# Nanobody edits at an acidic face of acyl carrier protein

Acyl carrier protein presents a surface crowded with carboxylates around a small patch of leucine, valine and methionine. A binder has to cover that patch while accommodating charged groups that are costly to remove from water.

Target sequence: MNQEIFEKVKKIVVEQLEVDPDKVTPDATFAEDLGADSLDTVELVMALEEEFDIEIPDEVAETIDTVGKAVEHIESK

Starting nanobody (VHH): QVQLVESGGGLVQAGGSLRLSCAASGFTVINYIMRWYRQAPGKEREWVAAISRRSGTAYYADSVKGRFTISRDNAKNTVYLQMNSLKPEDTAVYYCNVRLRDEYGELQHYWGQGTQVTVSA

In silico complex, binder last:
Amino acid sequence: MNQEIFEKVKKIVVEQLEVDPDKVTPDATFAEDLGADSLDTVELVMALEEEFDIEIPDEVAETIDTVGKAVEHIESK
Amino acid sequence: QVQLVESGGGLVQAGGSLRLSCAASGFTVINYIMRWYRQAPGKEREWVAAISRRSGTAYYADSVKGRFTISRDNAKNTVYLQMNSLKPEDTAVYYCNVRLRDEYGELQHYWGQGTQVTVSA
């Protein structure tokens, strides 16, 4: 896993979800572990698209349920 | 120079409609995610709607879904918020927003001056 990408994703997650940085691990789930609701998820995906200058189609966003899966998707670009 | 200018706010009765405009300059709106936020007195600024770049997919906060519609006119470089079935709780200053990289490569929020919407009972 690319640590530079992970650290950028972690910063965004902490800012958007207002969670303890220590909770943001590759296995952490956005909904269950980090408390994201559906609105948080929409805004989080958009923030990632902006940070990494990518487009995440909605059907792909639905499969990204953990921090690590978000990093893996960004790495594939 | 980046500039966002909101207009179209005003006083309206509950159940009424308004259309807000956000005229943008210094960047091309189709290439960026454009957002509307609002801020009621004594409350934090909250996200209302967004329109994705290129595809133009619209997203809404639950409190406005089905009543508000975000759109854009790329030829006029302008984003709109059509607000229908307005309620007193929609009373707020409405802001247009974009995130652009500054000279250091850091994403920054750019805001307009806001336009006041007041919904009377």

Numbering is sequential along each chain and follows no antibody scheme. All structures and binding outcomes here are computational estimates, and none has been measured. Each step edits the current lead, initially the starting nanobody.

## CDR2 beside target Asp58

Step 1, Y59V, replaces a tyrosine that lies against target Val42 and Asp58 and hydrogen-bonds to the latter. Computed binding goes down. The variant has no reliable placement, perhaps because valine lacks both the reach and the polar group to engage the aspartate.

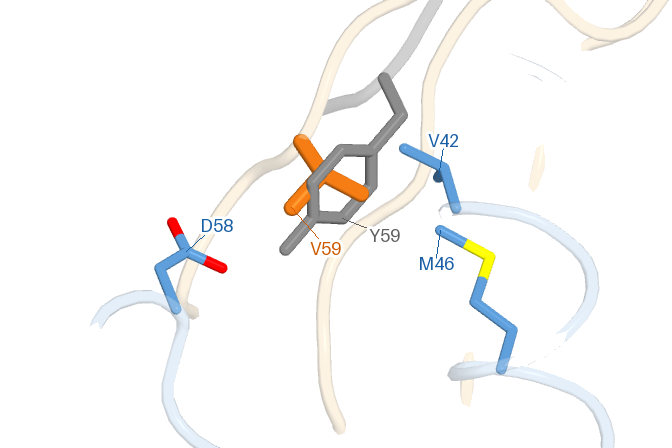
Y59V is shown with the old side chain in gray, the new one in orange, and target Val42, Met46 and Asp58 in blue. Each close-up shows one of several predicted models, with close polar atoms joined by dashes; the text counts only contacts that most of the models share.

Step 2, T57R, changes a threonine that only grazes target Asp58. The calculation is indifferent, and the edit is set aside. Arg57 forms a salt bridge with that aspartate, but binder Arg53 loses its hydrogen bond to the target Glu49 backbone, possibly offsetting the gain.

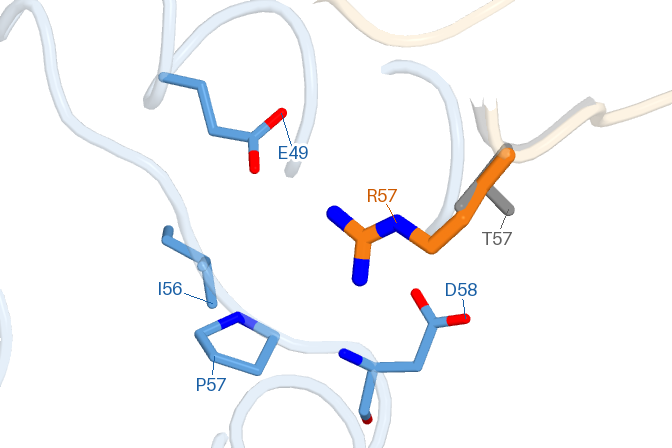
T57R is shown with target Glu49, Ile56, Pro57 and Asp58.

## CDR1 and CDR3 on the target helix

Step 3 is I33Q/R99V. Binder Ile33 rests on target Met46 and Glu50, while binder Arg99 lies along Glu50 and pairs with its charge. The combination is strongly disfavored, and no dependable complex emerges. Lost nonpolar contact and a lost salt bridge are both plausible causes, but cannot be separated here.

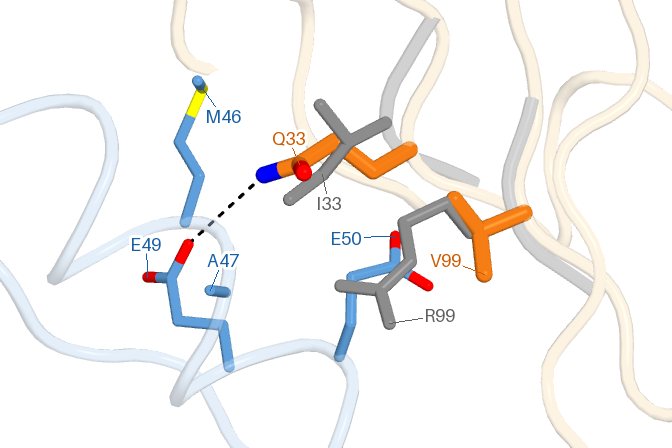
I33Q/R99V is shown with target Met46, Ala47, Glu49 and Glu50.

## CDR2 and the acidic loop

Step 4, S52E/T57R, changes a serine with no steady target contact and the threonine at the edge of target Asp58. Computed binding goes up, making this the current lead. Arg57 again bridges to Asp58, and binder Glu52 touches target Glu55, close to the like charges of that residue and target Glu49. Since T57R alone is neutral, S52E appears to make the difference, at least alongside Arg57. The contacts do not explain why an added acid helps.

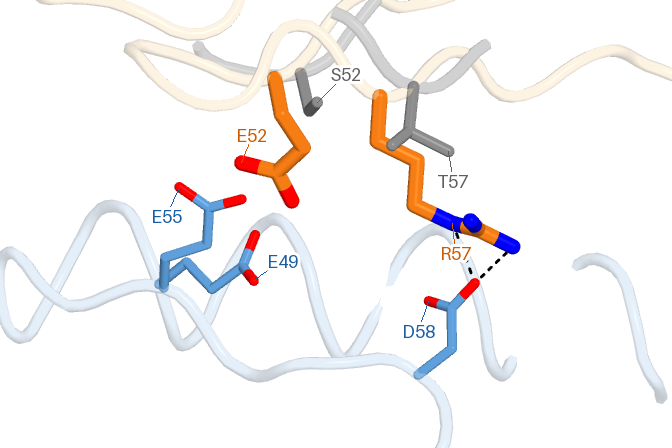
S52E/T57R is shown with target Glu49, Glu55 and Asp58.

Step 5, E52A, trims the glutamate that touches target Glu55. The calculation disfavors it. Ala52 makes no lasting contact, and hydrogen bonds vanish from binder Arg53 to the target Glu49 backbone and from binder Ser55 to target Glu55. Glu52, which is retained, may help shape CDR2 as a whole.

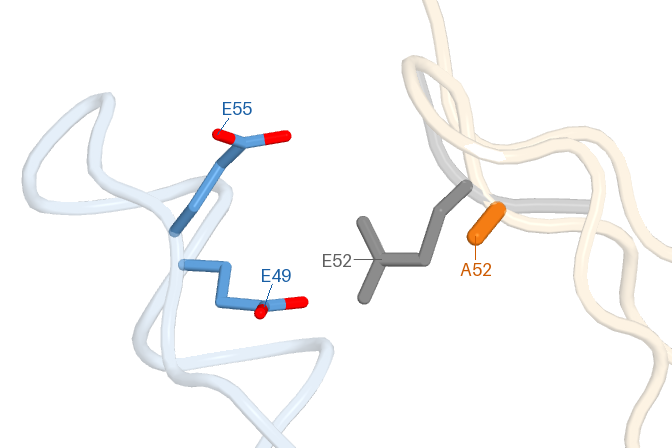
E52A is shown with target Glu49 and Glu55.

## Around target Met46 and Glu50

Step 6, R35K, exchanges an arginine that forms a salt bridge with target Glu50. Computed binding falls sharply, leaving no credible binding mode. Lysine keeps the charge, so arginine's reach or its flat, hydrogen-bonding guanidinium group probably matters.

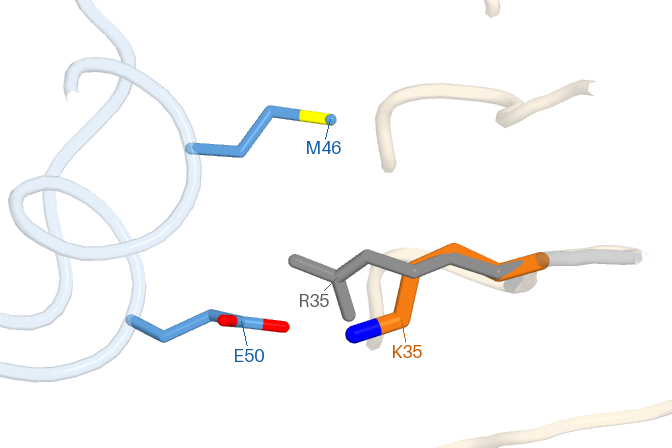
R35K is laid onto the earlier design's pose beside target Met46 and Glu50.

In step 7, R35P replaces the same partner of target Glu50. It is strongly disfavored, and the model cannot settle on a complex. Proline removes the charge and may also distort the binder's β-strand.

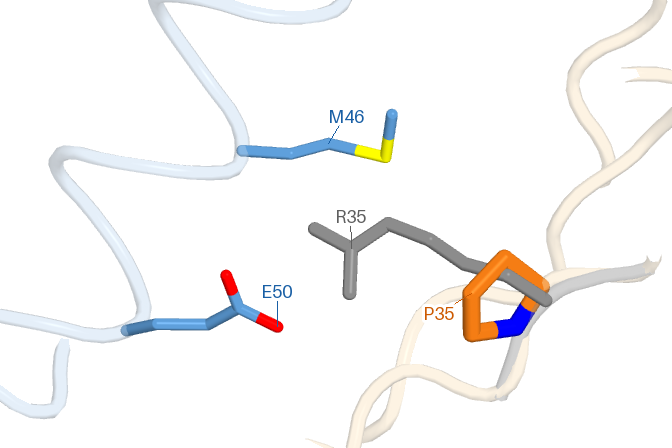
R35P is overlaid on the earlier design's pose with target Met46 and Glu50.

Step 8, A50S/R57Y, alters the alanine against target Met46 and the arginine paired with target Asp58. Computed binding drops steeply, with no trustworthy placement. A hydroxyl may suit the methionine poorly, or tyrosine may fit badly by the aspartate; neither edit is tested alone.

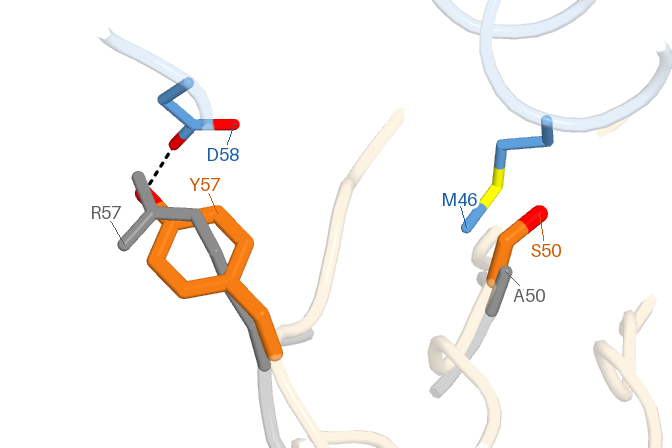
A50S/R57Y is shown with target Met46 and Asp58.

Step 9, R99L, replaces the CDR3 arginine that lies along target Glu50 and bridges to it. The edit is disfavored. Leu99 still touches Glu50, but the salt bridge is gone and binder Tyr59 no longer rests against target Asp58. Nonpolar contact alone seems a poor substitute for the charge pair.

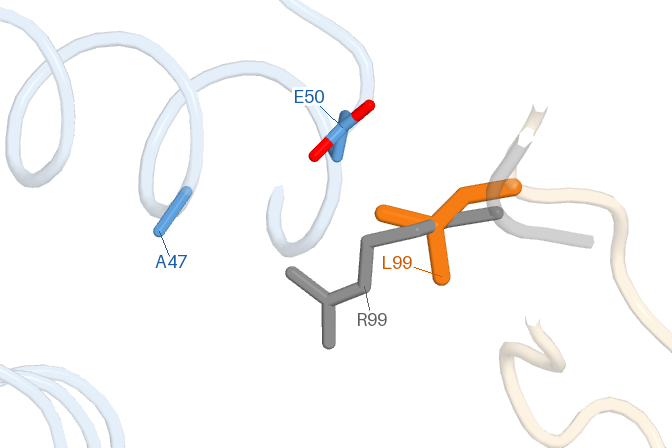
R99L is shown with target Ala47 and Glu50.

Step 10, L107I, swaps a leucine resting on target Glu50 for its isomer. Computed binding goes down, and the docking becomes uncertain. Branching nearer the backbone may keep the side chain from lying well against the helix.

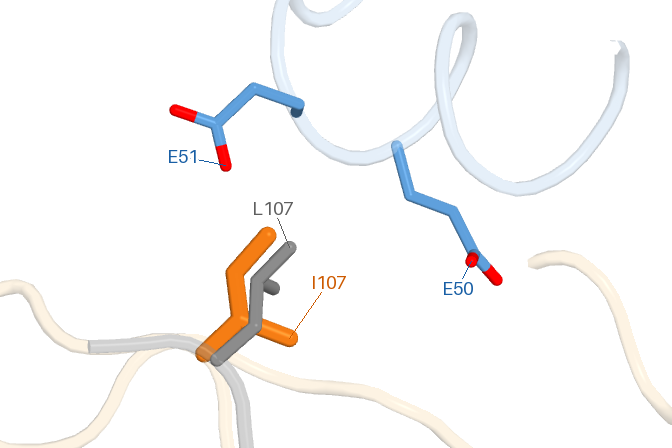
L107I is shown with target Glu50 and Glu51.

Step 11, R99Y, returns to the CDR3 arginine paired with target Glu50. The calculation disfavors the change. Like leucine, Tyr99 touches Glu50 without a salt bridge, and binder Tyr59 loses its packing against target Asp58. Together, these variants suggest that position 99 benefits from positive charge.

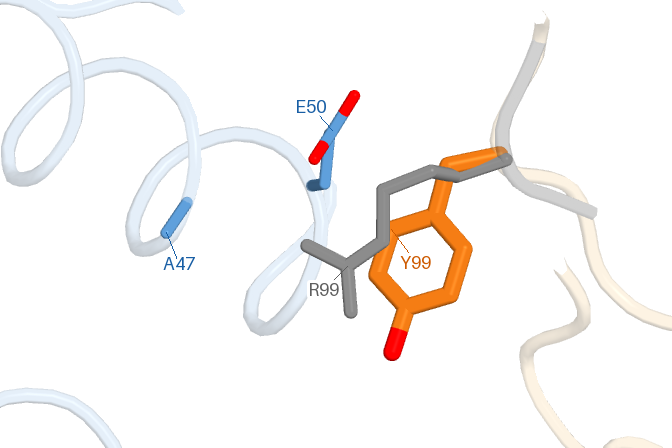
R99Y is shown with target Ala47 and Glu50.

Step 12, R35F, puts an aromatic ring in place of the CDR1 arginine bridging to target Glu50. Computed binding goes far down. No convincing complex forms, plausibly because phenylalanine offers the carboxylate no polar partner. The current lead remains S52E/T57R.

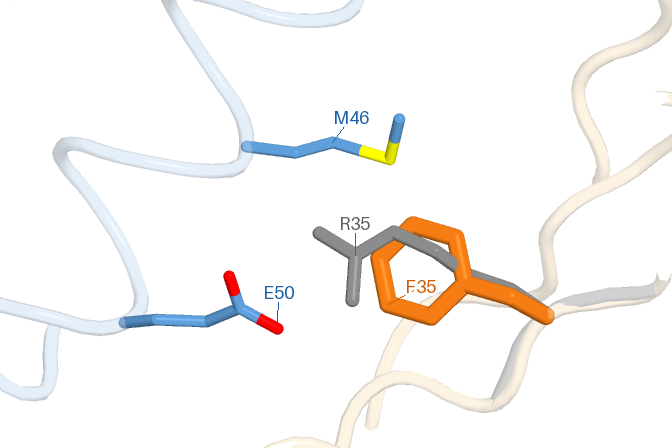
R35F is laid onto the earlier design's pose near target Met46 and Glu50.

## CDR2 along target Glu55 and Asp58

Step 13, R57H, changes the arginine that contacts and pairs with target Asp58. Computed binding holds about level, and Arg57 stays. His57 has no persistent target contact, which suggests that this salt bridge contributes little.

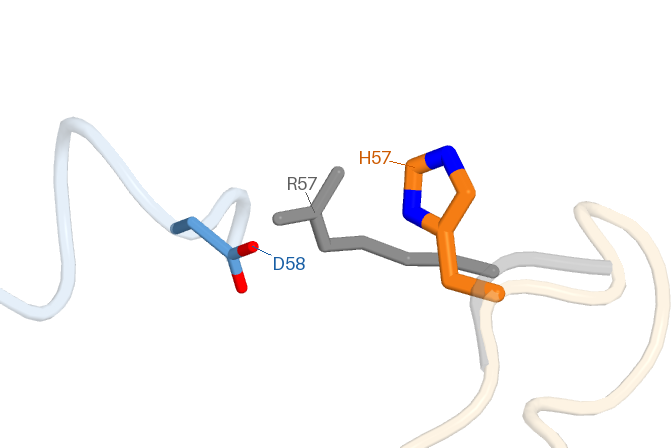
R57H is shown with target Asp58.

Step 14, S55T, adds a methyl group to the serine hydrogen-bonded to target Glu55. The calculation shows no clear preference, so binder Ser55 stays. The hydrogen bond disappears, and binder Glu52 loses both its contact and its like-charge proximity with Glu55. These interactions may be minor, or relieved repulsion may balance the losses.

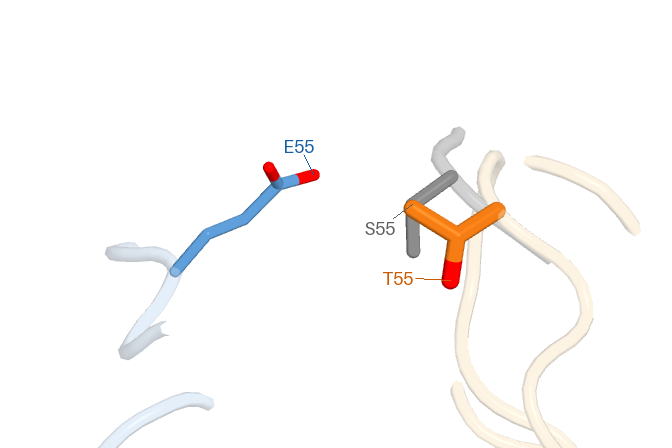
S55T is shown with target Glu55.

Step 15, Y59R, replaces the tyrosine that touches target Val42 and hydrogen-bonds to target Asp58. The edit is favored and joins the current lead. Arg59 forms salt bridges with target Glu49 and Asp58 and a hydrogen bond to the target Ile56 backbone. A long cation spanning both acids probably suits this spot better than a phenol.

Contacts also shift elsewhere. Binder Arg35 now touches target Met46, binder Tyr37 hydrogen-bonds to target Glu43, and binder Glu106 pairs with target Lys11, while binder Arg57 loses its packing against Asp58.

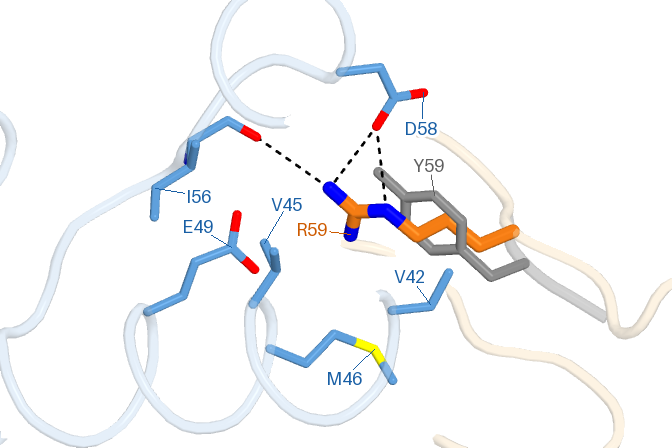
Y59R is shown with target residues including Val42, Glu49, Ile56 and Asp58.

## CDR3 and CDR1 at the helix end

Step 16, L107F, changes a leucine now touching target Glu50 and Glu51. Computed binding rises, and the edit is carried forward. Phe107 lies against Glu50 alone, binder Tyr37 gains packing against target Glu43, and binder Arg101 loses a hydrogen bond to the Glu50 backbone. The broad ring may cover the glutamate's aliphatic stem better, although the contacts leave the cause open.

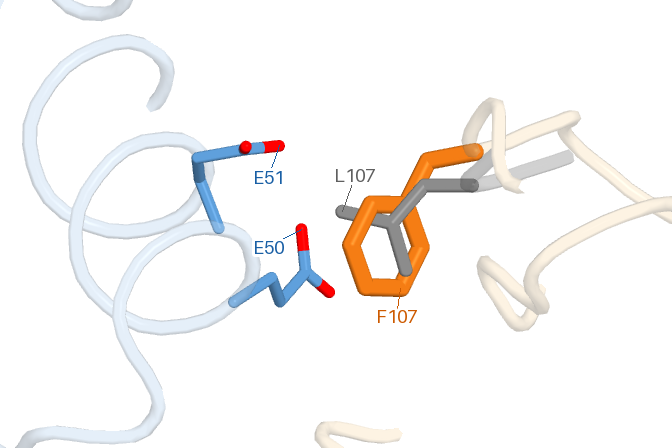
L107F is shown with target Glu50 and Glu51.

Step 17, R35F/F107L, replaces the arginine that touches target Met46 and bridges to target Glu50, along with the phenylalanine on Glu50. The pair is strongly disfavored and cannot be placed reliably. Both edits probably contribute, since R35F alone is costly in step 12 and F107L reverses step 16.

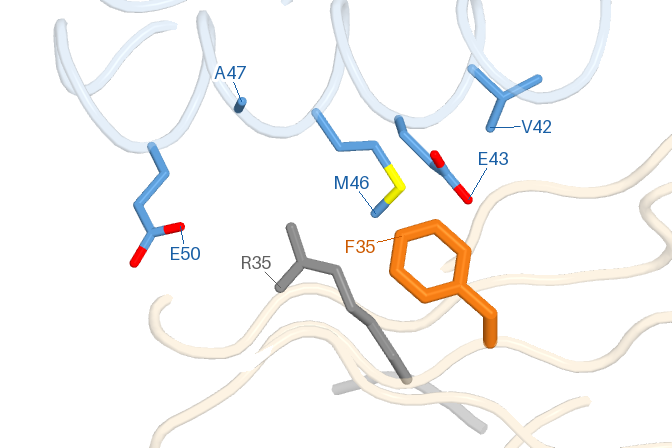
R35F is shown with target Val42, Glu43, Met46, Ala47 and Glu50.

## The whole interface

The best design comes from step 16 and carries S52E/T57R/Y59R/L107F. Its computed binding is far better than the starting nanobody's, and its interface is predicted with confidence.

Final sequence: QVQLVESGGGLVQAGGSLRLSCAASGFTVINYIMRWYRQAPGKEREWVAAIERRSGRARYADSVKGRFTISRDNAKNTVYLQMNSLKPEDTAVYYCNVRLRDEYGEFQHYWGQGTQVTVSA

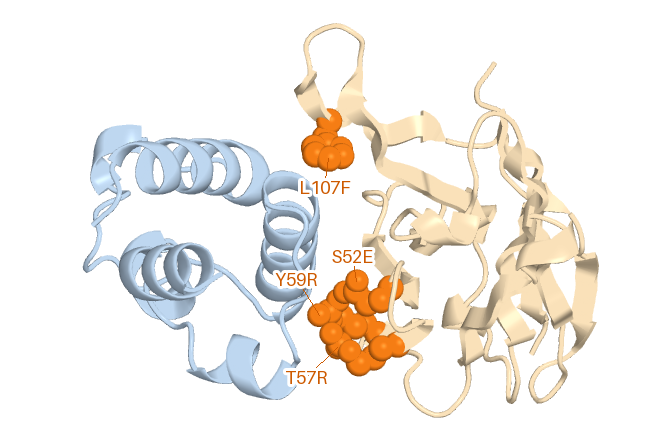
The final complex is shown with the target in pale blue, the binder in pale orange, and side chains that differ from the start as orange spheres.

## What this target wants from a binder

The predictions favor a nonpolar center flanked by well-placed arginines. Binder Ile33, Trp47 and Ala50 cover target Met46, with Trp47 also reaching target Leu39 and Val42, although none is edited alone. Binder Arg35 and Arg99 pair with target Glu50, and binder Arg59 spans target Glu49 and Asp58. At binder position 107, phenylalanine is favored over leucine, and leucine over isoleucine.

Charge matching is an incomplete guide in CDR2. Glutamate is favored at binder position 52 despite nearby acids, while positions 55 and 57 tolerate the single edits tried. The predictions argue against replacing Arg35, even with lysine, removing the charge at 99, or shortening 52 to alanine or 59 to valine. Polar edits over target Met46 also warrant caution, though that evidence comes only from paired edits.